# Shaping a minibinder for a polyketide cyclase

The target is a polyketide cyclase. Its binding site is a largely helical surface, bordered by a strand and a loop, that mixes hydrophobic and charged side chains.

Target sequence: MPKSLTFEDSINIAAPINQVYALVSDITRTGEWSPVCEKCWWDEDEGPVVGAHFTGRNVTPERTWETRSEVIVAEPNRCFGWSVTDGNVKWIYSMEPLEEGTVLTESWEFTPKGQRFFHDKFGDKSIEEIEKRRLAAITGIPETLVAIQRILEVE

Starting binder, 64 residues: QRRRGRRRLSELMAEALIALMRRAGMTDGEIEAVLEELRSNGVEVDDDQEFVAVVRRVRRAAQR

Computed backbone of the complex, before any changes:
Amino acid sequence: MPKSLTFEDSINIAAPINQVYALVSDITRTGEWSPVCEKCWWDEDEGPVVGAHFTGRNVTPERTWETRSEVIVAEPNRCFGWSVTDGNVKWIYSMEPLEEGTVLTESWEFTPKGQRFFHDKFGDKSIEEIEKRRLAAITGIPETLVAIQRILEVE
Amino acid sequence: QRRRGRRRLSELMAEALIALMRRAGMTDGEIEAVLEELRSNGVEVDDDQEFVAVVRRVRRAAQR
């Protein structure tokens, strides 16, 4: 059984932890910082609570697609995270206070379930397709963290 | 040979870096200059640790 693929990065933000949590848990603002998500919306007028579902419309020069996600952790001022496509991929924001601000970590996990889904879907090309997603996480997470920092340090 | 798996992995890394630099608003000329600098300094984009380091270097440059 393959191990999860993971990547995470962190950034210091000159903003109180409650403001950091409020921003990253508001998935409707995701388009302001995500390199690929144009917009996200709650499926049923839900809020950032465990079990809530949301949809994202993602856009790159090559593709437009929708993803469906379920909130799996929502602990104010500590962590907020979701599962994409029934646990194939997990994203988590976690945060800790500093003397002057907050450290924010964004974590990505491509689970064994997600990798098996890719093997079933892509066959011989699955290794390449999985690697594309891993490289996208490695490049996109630092970019996302900088964007979030800019928003919070301006507001 | 250029069809070896190592070469294919390196191409995917280069493509990811180019996409990152384009999203950061860099022109084709600026992107090529960064890639040429990496090559001339002996940085190879076919190792995960070196890839992460390059990504962080490019991110810092884009912040400035």

Every structure and outcome here is a computed prediction, and nothing has been measured.

In the starting model, binder helix 1 presents Leu12, Met13, Leu20 and Arg23, mainly to the target stretch from Glu128 to Glu143. Binder helix 3 supplies the hydrophobic Phe51, Val52 and Val55, flanked by salt bridges to target Arg134 and Asp9. All mutations are in the binder. Each variant is built from and compared with the current lead, the best design up to that point.

## Helix 3 and the target strand

Is the p.Arg59Leu variant predicted to be a poorer binder than the starting design?

Result: No, it is predicted to be a better binder, and it becomes the current lead. Binder Arg59 forms a salt bridge with target Asp9 and rests against target Pro142. Leucine gives up the bridge but touches both Pro142 and Glu143 on the target, while binder Val55 also reaches Pro142. Compact hydrophobic packing seems to be worth more here than a second bridge to Asp9.

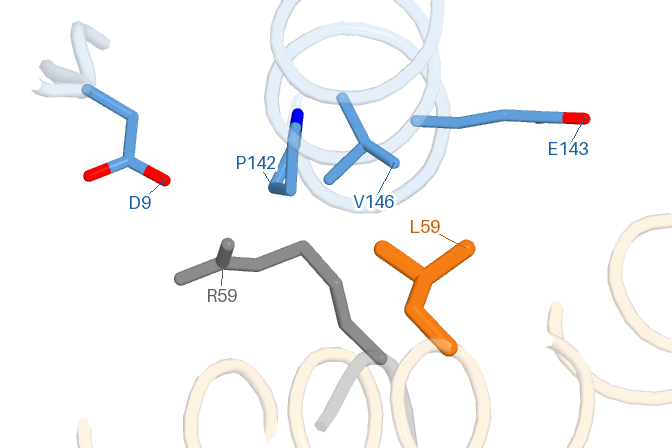
The p.Arg59Leu mutation, with the old side chain gray, the new one orange, and target Asp9, Pro142, Glu143 and Val146 blue. In every panel, a dashed line is a polar contact in that particular model; only those that persist from model to model count as bonds in the text.

Does the p.Arg56Tyr variant gain or lose predicted affinity?

Result: It loses a great deal of predicted affinity and is discarded. Binder Arg56 provides the remaining salt bridge to target Asp9, which neutral tyrosine cannot form. The variant has no reliable bound arrangement, so the lost charge is a plausible cause rather than a demonstrated one.

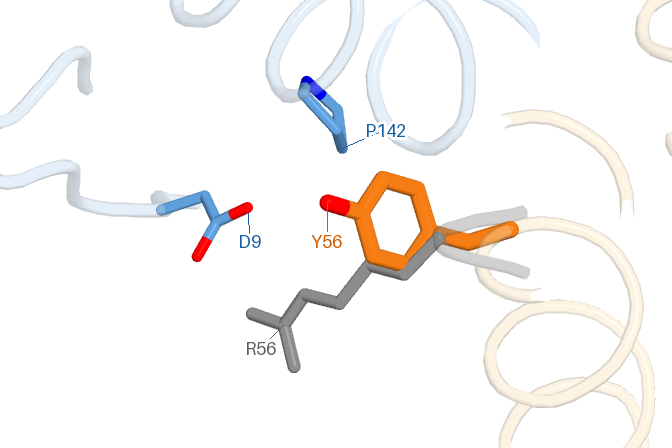
The p.Arg56Tyr variant overlaid on the earlier pose, with target Asp9 and Pro142.

## Around the start of helix 1

If p.Met13Leu is made, would you predict a stronger or weaker binder?

Result: Much weaker in the model, so the current lead stays. Binder Met13 lies against target Leu135, whereas leucine finds no lasting contact and the binder shifts position. Both residues are hydrophobic, which suggests a problem of shape: shorter, branched leucine may not fit where flexible methionine does.

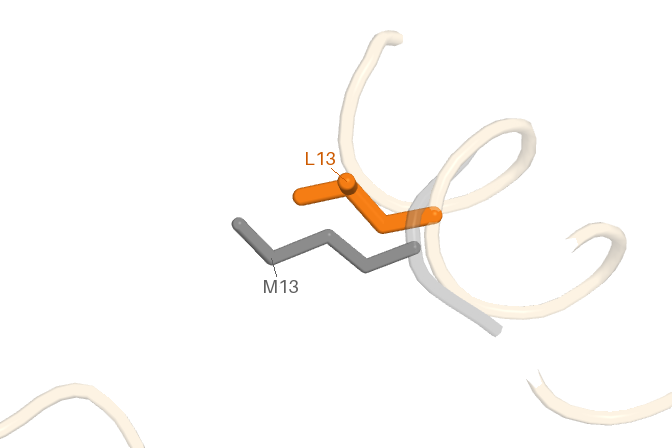
The p.Met13Leu mutation, with the earlier binder overlaid on the new pose and no target residue near enough to draw.

Would you expect p.Glu11Pro/p.Met13Gln to loosen the binder's hold?

Result: No, the predicted hold tightens, and both mutations enter the current lead. Binder Gln13 keeps the contact with target Leu135, and position 11 makes no consistent target contact before or after. Elsewhere, binder Arg8 loses its bridge to target Glu128, and binder Leu9 leaves target Glu131. These contacts do not explain the gain. Proline can suit the first turn of a helix, but neither mutation can be credited alone.

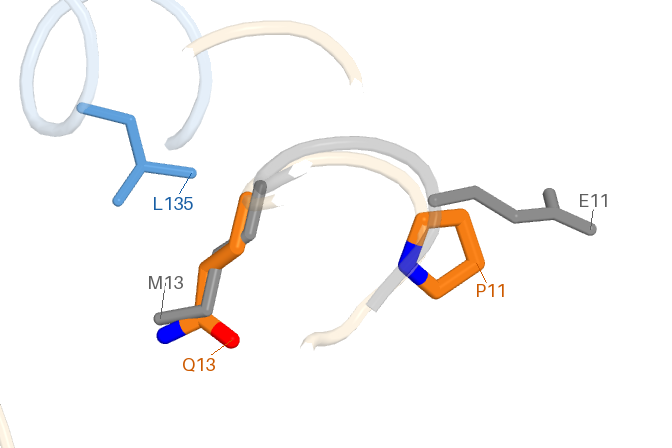
The p.Glu11Pro/p.Met13Gln mutations, with target Leu135.

Would p.Ser10Thr disrupt binding in the model?

Result: No, predicted binding looks undisturbed, and the current lead keeps serine. Neither small hydroxyl side chain engages the target steadily from this loop position. A distant contact appears between binder Gln63 and target Arg150, without evident benefit.

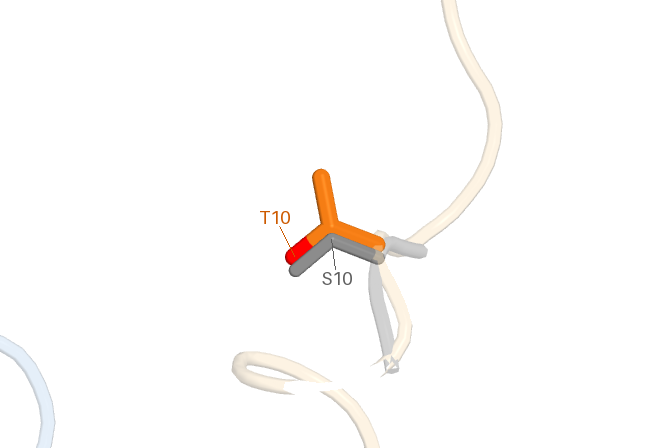
The p.Ser10Thr mutation, with no target residue near enough to draw.

## The rim of the interface

Is p.Glu15Ala/p.Gln63Arg an upgrade?

Result: No, the prediction is more of a sidegrade, and it is not kept. Binder Glu15 only grazes target Lys132, and alanine loses that touch. Binder Gln63 brushes target Val146 and Arg150, while arginine brushes only the latter. Such marginal contacts appear to contribute little.

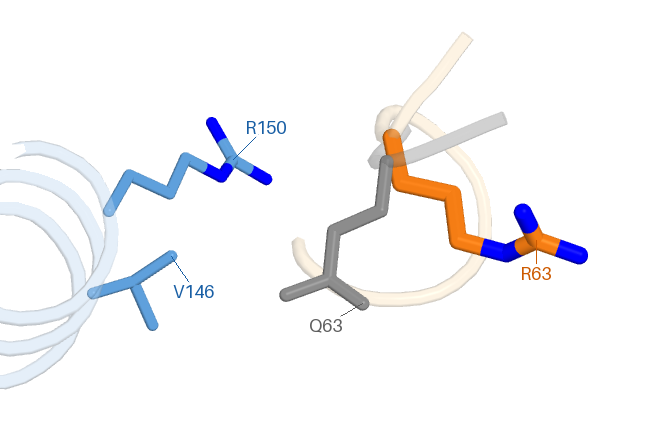
The p.Gln63Arg mutation, with target Val146 and Arg150.

Is the p.Glu15Asp/p.Gln63Tyr variant a poorer binder than the current lead in the model?

Result: No, it is predicted to be equivalent, so the current lead stands. The shorter binder Asp15 has no steady partner. Binder Tyr63 hydrogen-bonds to target Glu143 and leans on target Arg150, yet these added contacts bring the pair no net advantage.

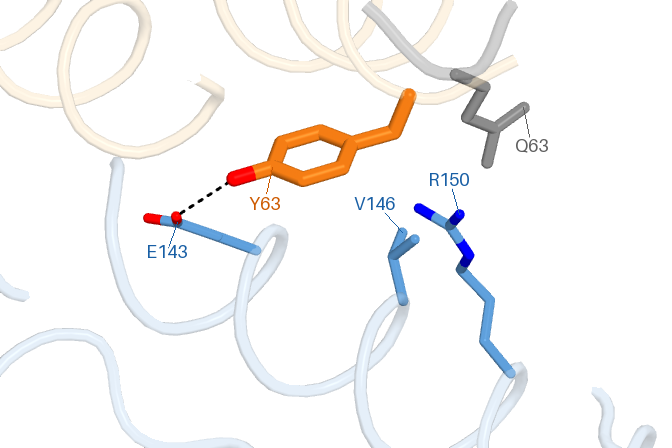
The p.Gln63Tyr mutation, with target Glu143, Val146 and Arg150.

## The packing faces of helices 1 and 3

With p.Leu12Tyr/p.Asp48Leu/p.Val52Ile, would you call the modelled binder stronger or weaker?

Result: Far weaker by prediction, and the set is dropped. In the current lead, binder Leu12 nestles among target Glu128, Glu131 and Lys132. Binder Asp48 pairs with target Arg134 and touches target Ile138, and binder Val52 meets target Phe7. The variant cannot be placed with confidence. Crowding by tyrosine or loss of the salt bridge could each be responsible.

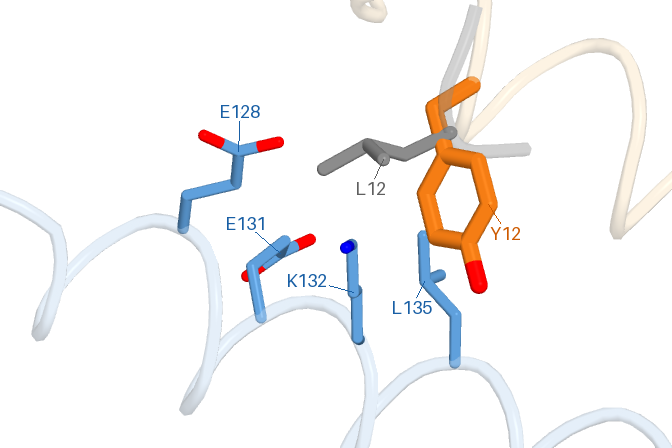
The p.Leu12Tyr mutation, with target Glu128, Glu131, Lys132 and Leu135.

Would you expect p.Ala16Arg/p.Val55Ile/p.Leu59Phe to loosen the hold on the target?

Result: Yes, the predicted hold loosens sharply, and none of the three is kept. Beforehand, binder Ala16 sits against target Leu135, binder Val55 against target Thr139 and Pro142, and binder Leu59 against target Pro142 and Glu143. Afterward, no dependable pose emerges. Every replacement is larger, so overfilling a close-fitting surface is a reasonable inference.

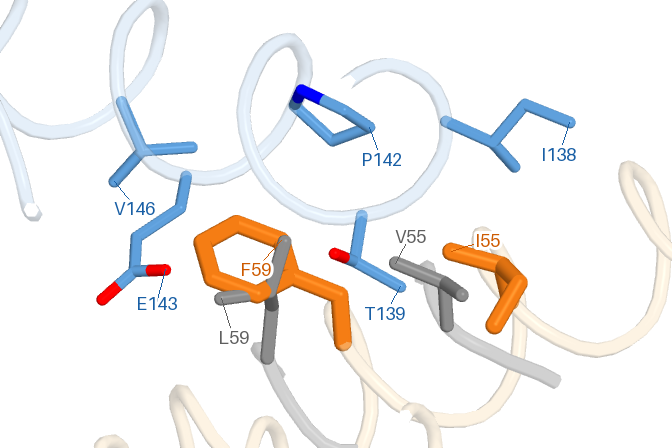
The p.Val55Ile/p.Leu59Phe mutations, with target Ile138, Thr139, Pro142, Glu143 and Val146.

Would p.Val52Ile alone disrupt binding?

Result: No, computed binding is about the same, and valine stays. Isoleucine touches target Phe7 just as valine does, with no new partner for its extra carbon. This suggests that the earlier triple variant containing it suffers mainly from p.Leu12Tyr, p.Asp48Leu or both.

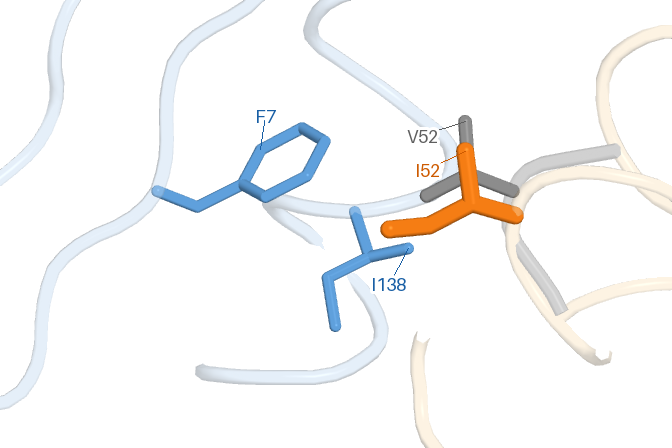
The p.Val52Ile mutation, with target Phe7 and Ile138.

Is p.Ala14Val/p.Val52Leu/p.Gln63Gly an upgrade?

Result: Yes, a predicted upgrade, and all three join the current lead. Binder Leu52 retains target Phe7 and adds target Pro142, spanning strand and helix. Binder position 14 has no steady target contact either way, and binder Gly63 only skims target Arg150. Leucine branches farther from the backbone than valine or isoleucine, which may give it useful reach, although its contribution is not isolated.

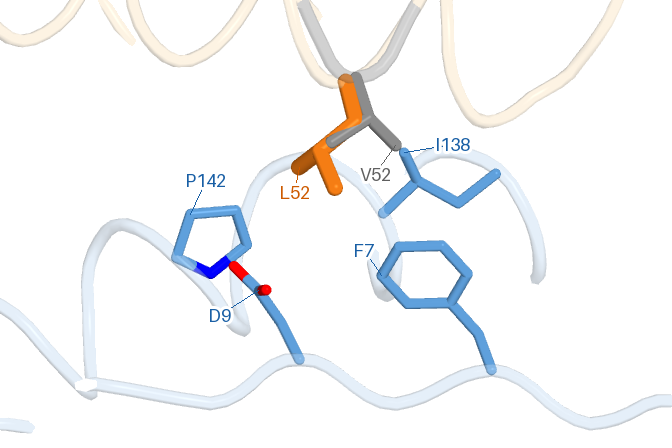
The p.Val52Leu mutation, with target Phe7, Asp9, Ile138 and Pro142.

## The binder's C-terminal tail

Does the p.Arg64Leu variant gain or lose affinity in the model?

Result: Neither; predicted affinity is essentially unchanged, and arginine stays. Binder Arg64 rests on target Val146 and makes a backbone hydrogen bond with target Arg150. Leucine touches both only lightly, so these terminal contacts seem dispensable.

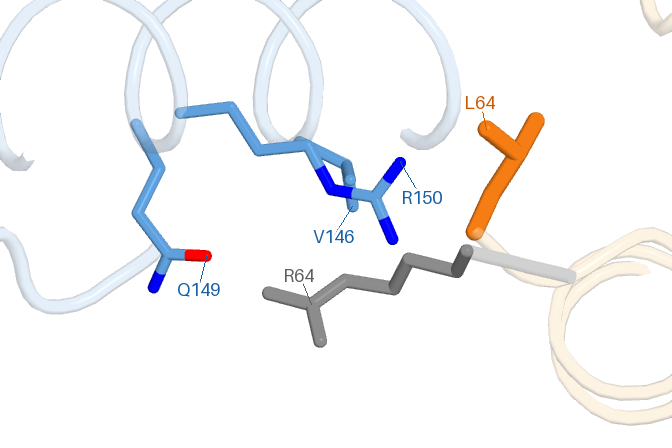
The p.Arg64Leu mutation, with target Val146, Gln149 and Arg150.

If p.Arg64Gln is made, would you predict a stronger or weaker binder?

Result: Neither; predicted binding is comparable, and the current lead is retained. Glutamine also reduces the contacts with target Val146 and Arg150 to a light touch. Charged, hydrophobic and neutral polar residues thus perform alike here, as might be expected at a chain end.

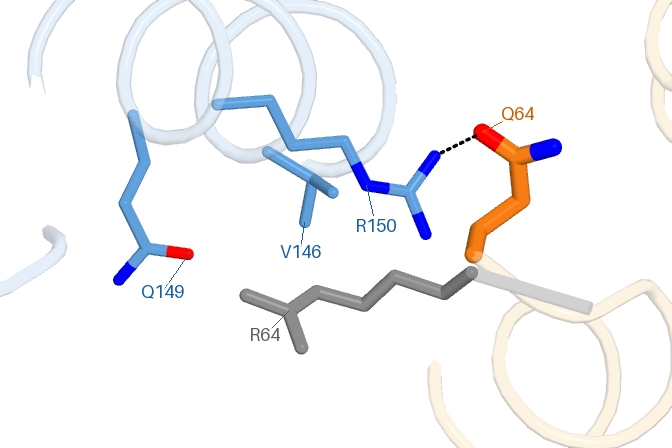
The p.Arg64Gln mutation, with target Val146, Gln149 and Arg150.

Would you expect p.Leu59Tyr/p.Arg64Trp to loosen the binder's grip?

Result: Yes, the modelled grip loosens, and the pair is rejected. Binder Tyr59 still meets target Pro142 and Glu143, adding a hydrogen bond to the latter's backbone. Binder Trp64 keeps target Val146 but loses the bond with target Arg150, and binder Leu52 loses target Pro142. The aromatic bulk may disturb neighboring packing, though the two mutations' effects cannot be separated.

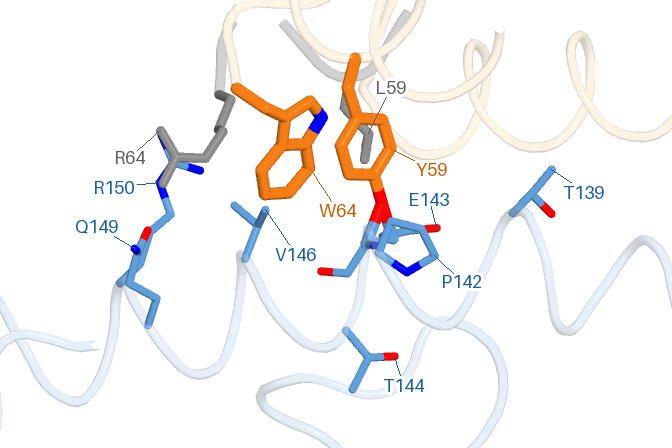
The p.Leu59Tyr/p.Arg64Trp mutations, with target Thr139, Pro142, Glu143, Thr144, Val146, Gln149 and Arg150.

## Salt bridges and packing along the target's helical face

Would p.Leu12Gly/p.Asp48Ala disrupt binding?

Result: Yes, predicted binding is severely disrupted, and the variant is set aside. Glycine removes the side chain that lies among target Glu128, Glu131 and Lys132, and it may destabilize the binder helix. Alanine cannot form the bridge to target Arg134 and offers less surface to target Ile138. With no trustworthy pose, either mutation or both could be the cause.

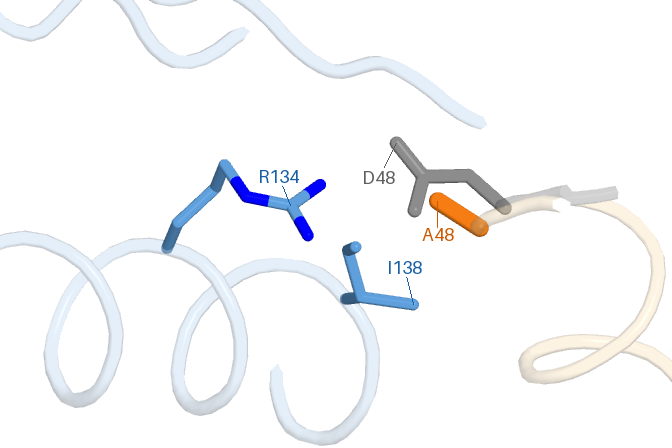
The p.Asp48Ala mutation overlaid on the earlier pose, with target Arg134 and Ile138.

Is p.Gln13Ser/p.Arg23Ala/p.Leu59Met an upgrade?

Result: No, it is a large predicted downgrade and is not adopted. In the current lead, binder Gln13 meets target Leu135, binder Arg23 touches target Pro35 and pairs with target Glu143, and binder Leu59 covers target Pro142 and Glu143. The variant's placement is uncertain. Shortening two contact residues, one of them charged, is a likely cost, but methionine may also contribute.

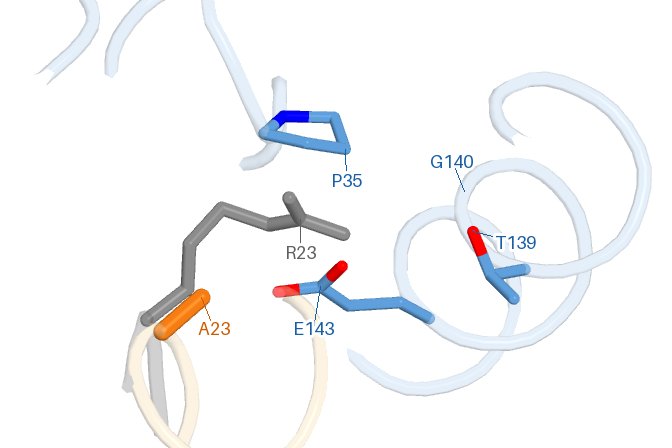
The p.Arg23Ala mutation overlaid on the earlier pose, with target Pro35, Thr139, Gly140 and Glu143.

Is the p.Arg23Lys/p.Gln49Lys/p.Arg56Gln variant predicted to be a poorer binder than the current lead?

Result: Yes, far poorer in the model, so it is dropped. Binder Lys23 keeps target Pro35 but, despite its positive charge, loses the bridge to target Glu143. Binder Gln56 makes a hydrogen bond to target Asp9 in place of a salt bridge, and binder position 49 loses a faint contact with target Phe7. Losing both bridges seems the likeliest explanation.

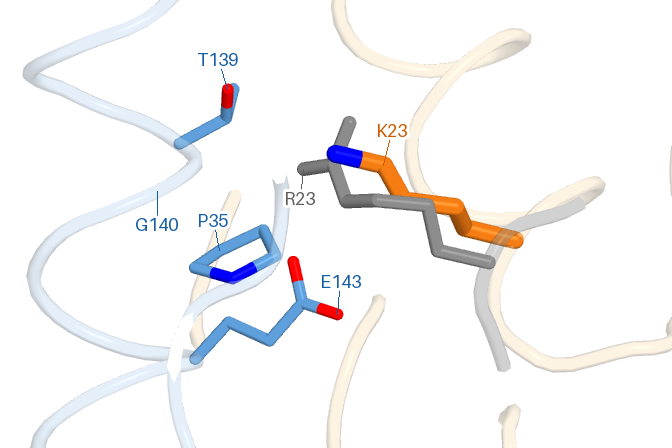
The p.Arg23Lys mutation, with target Pro35, Thr139, Gly140 and Glu143.

Does the p.Gln13Phe variant gain or lose computed affinity?

Result: It loses computed affinity, and glutamine stays. Phenylalanine still touches target Leu135, but contacts change on helix 3. Binder Asp48 trades target Ile138 for target Phe7, binder Val55 gains target Ile138, and binder Phe51 loses target Thr139. The rigid ring may nudge the interface out of alignment. Together with the leucine result, this suggests that position 13 prefers a slender, flexible side chain.

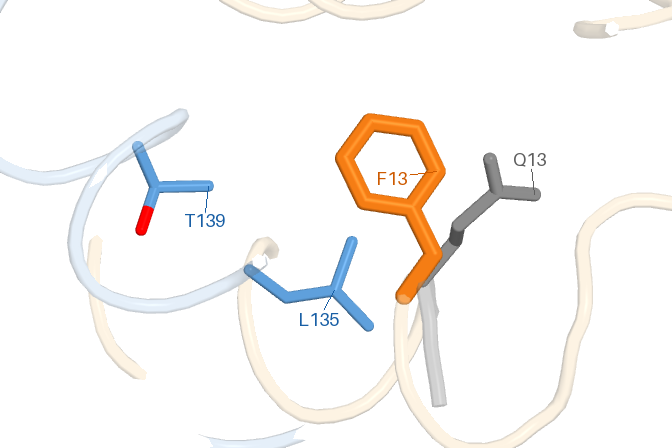
The p.Gln13Phe mutation, with target Leu135 and Thr139.

## The whole interface

The best design overall carries p.Glu11Pro/p.Met13Gln/p.Ala14Val/p.Val52Leu/p.Arg59Leu/p.Gln63Gly. It is predicted to bind far better than the starting design, and its interface is modelled with confidence.

Final binder: QRRRGRRRLSPLQVEALIALMRRAGMTDGEIEAVLEELRSNGVEVDDDQEFLAVVRRVLRAAGR

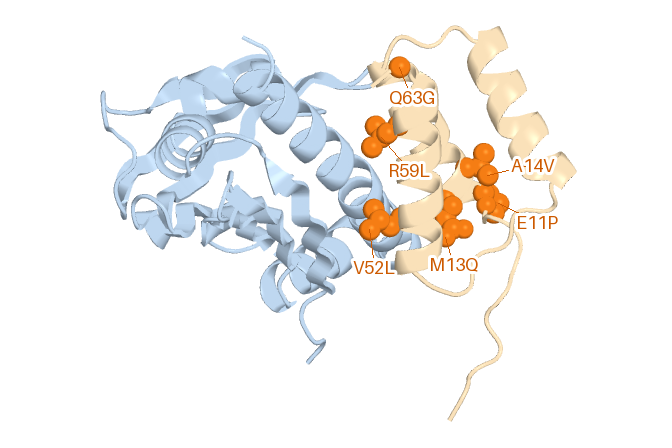
The final complex, with the target pale blue, the binder pale orange and side chains that differ from the start as orange spheres.

The predictions favor moderately sized aliphatic residues around target Pro142: binder Leu52, which also reaches target Phe7, together with binder Val55 and Leu59. On binder helix 1, they favor Leu12 against target Glu128, Glu131 and Lys132, and a long, flexible residue such as Gln13 against target Leu135. Binder Phe51 covers target Leu135, Ile138 and Thr139, and binder Leu20 meets target Glu143, though no variant tests either position.

Around this packing, the favored design keeps salt bridges from binder Arg23, Asp48 and Arg56 to target Glu143, Arg134 and Asp9, respectively. Support is most direct for Arg56, since binder positions 12, 23, 48 and 55 change only in combinations. Binder positions 10, 15, 63 and 64 appear more tolerant. The predictions argue against removing those bridges, placing leucine or phenylalanine at position 13, or enlarging several closely packed side chains at once.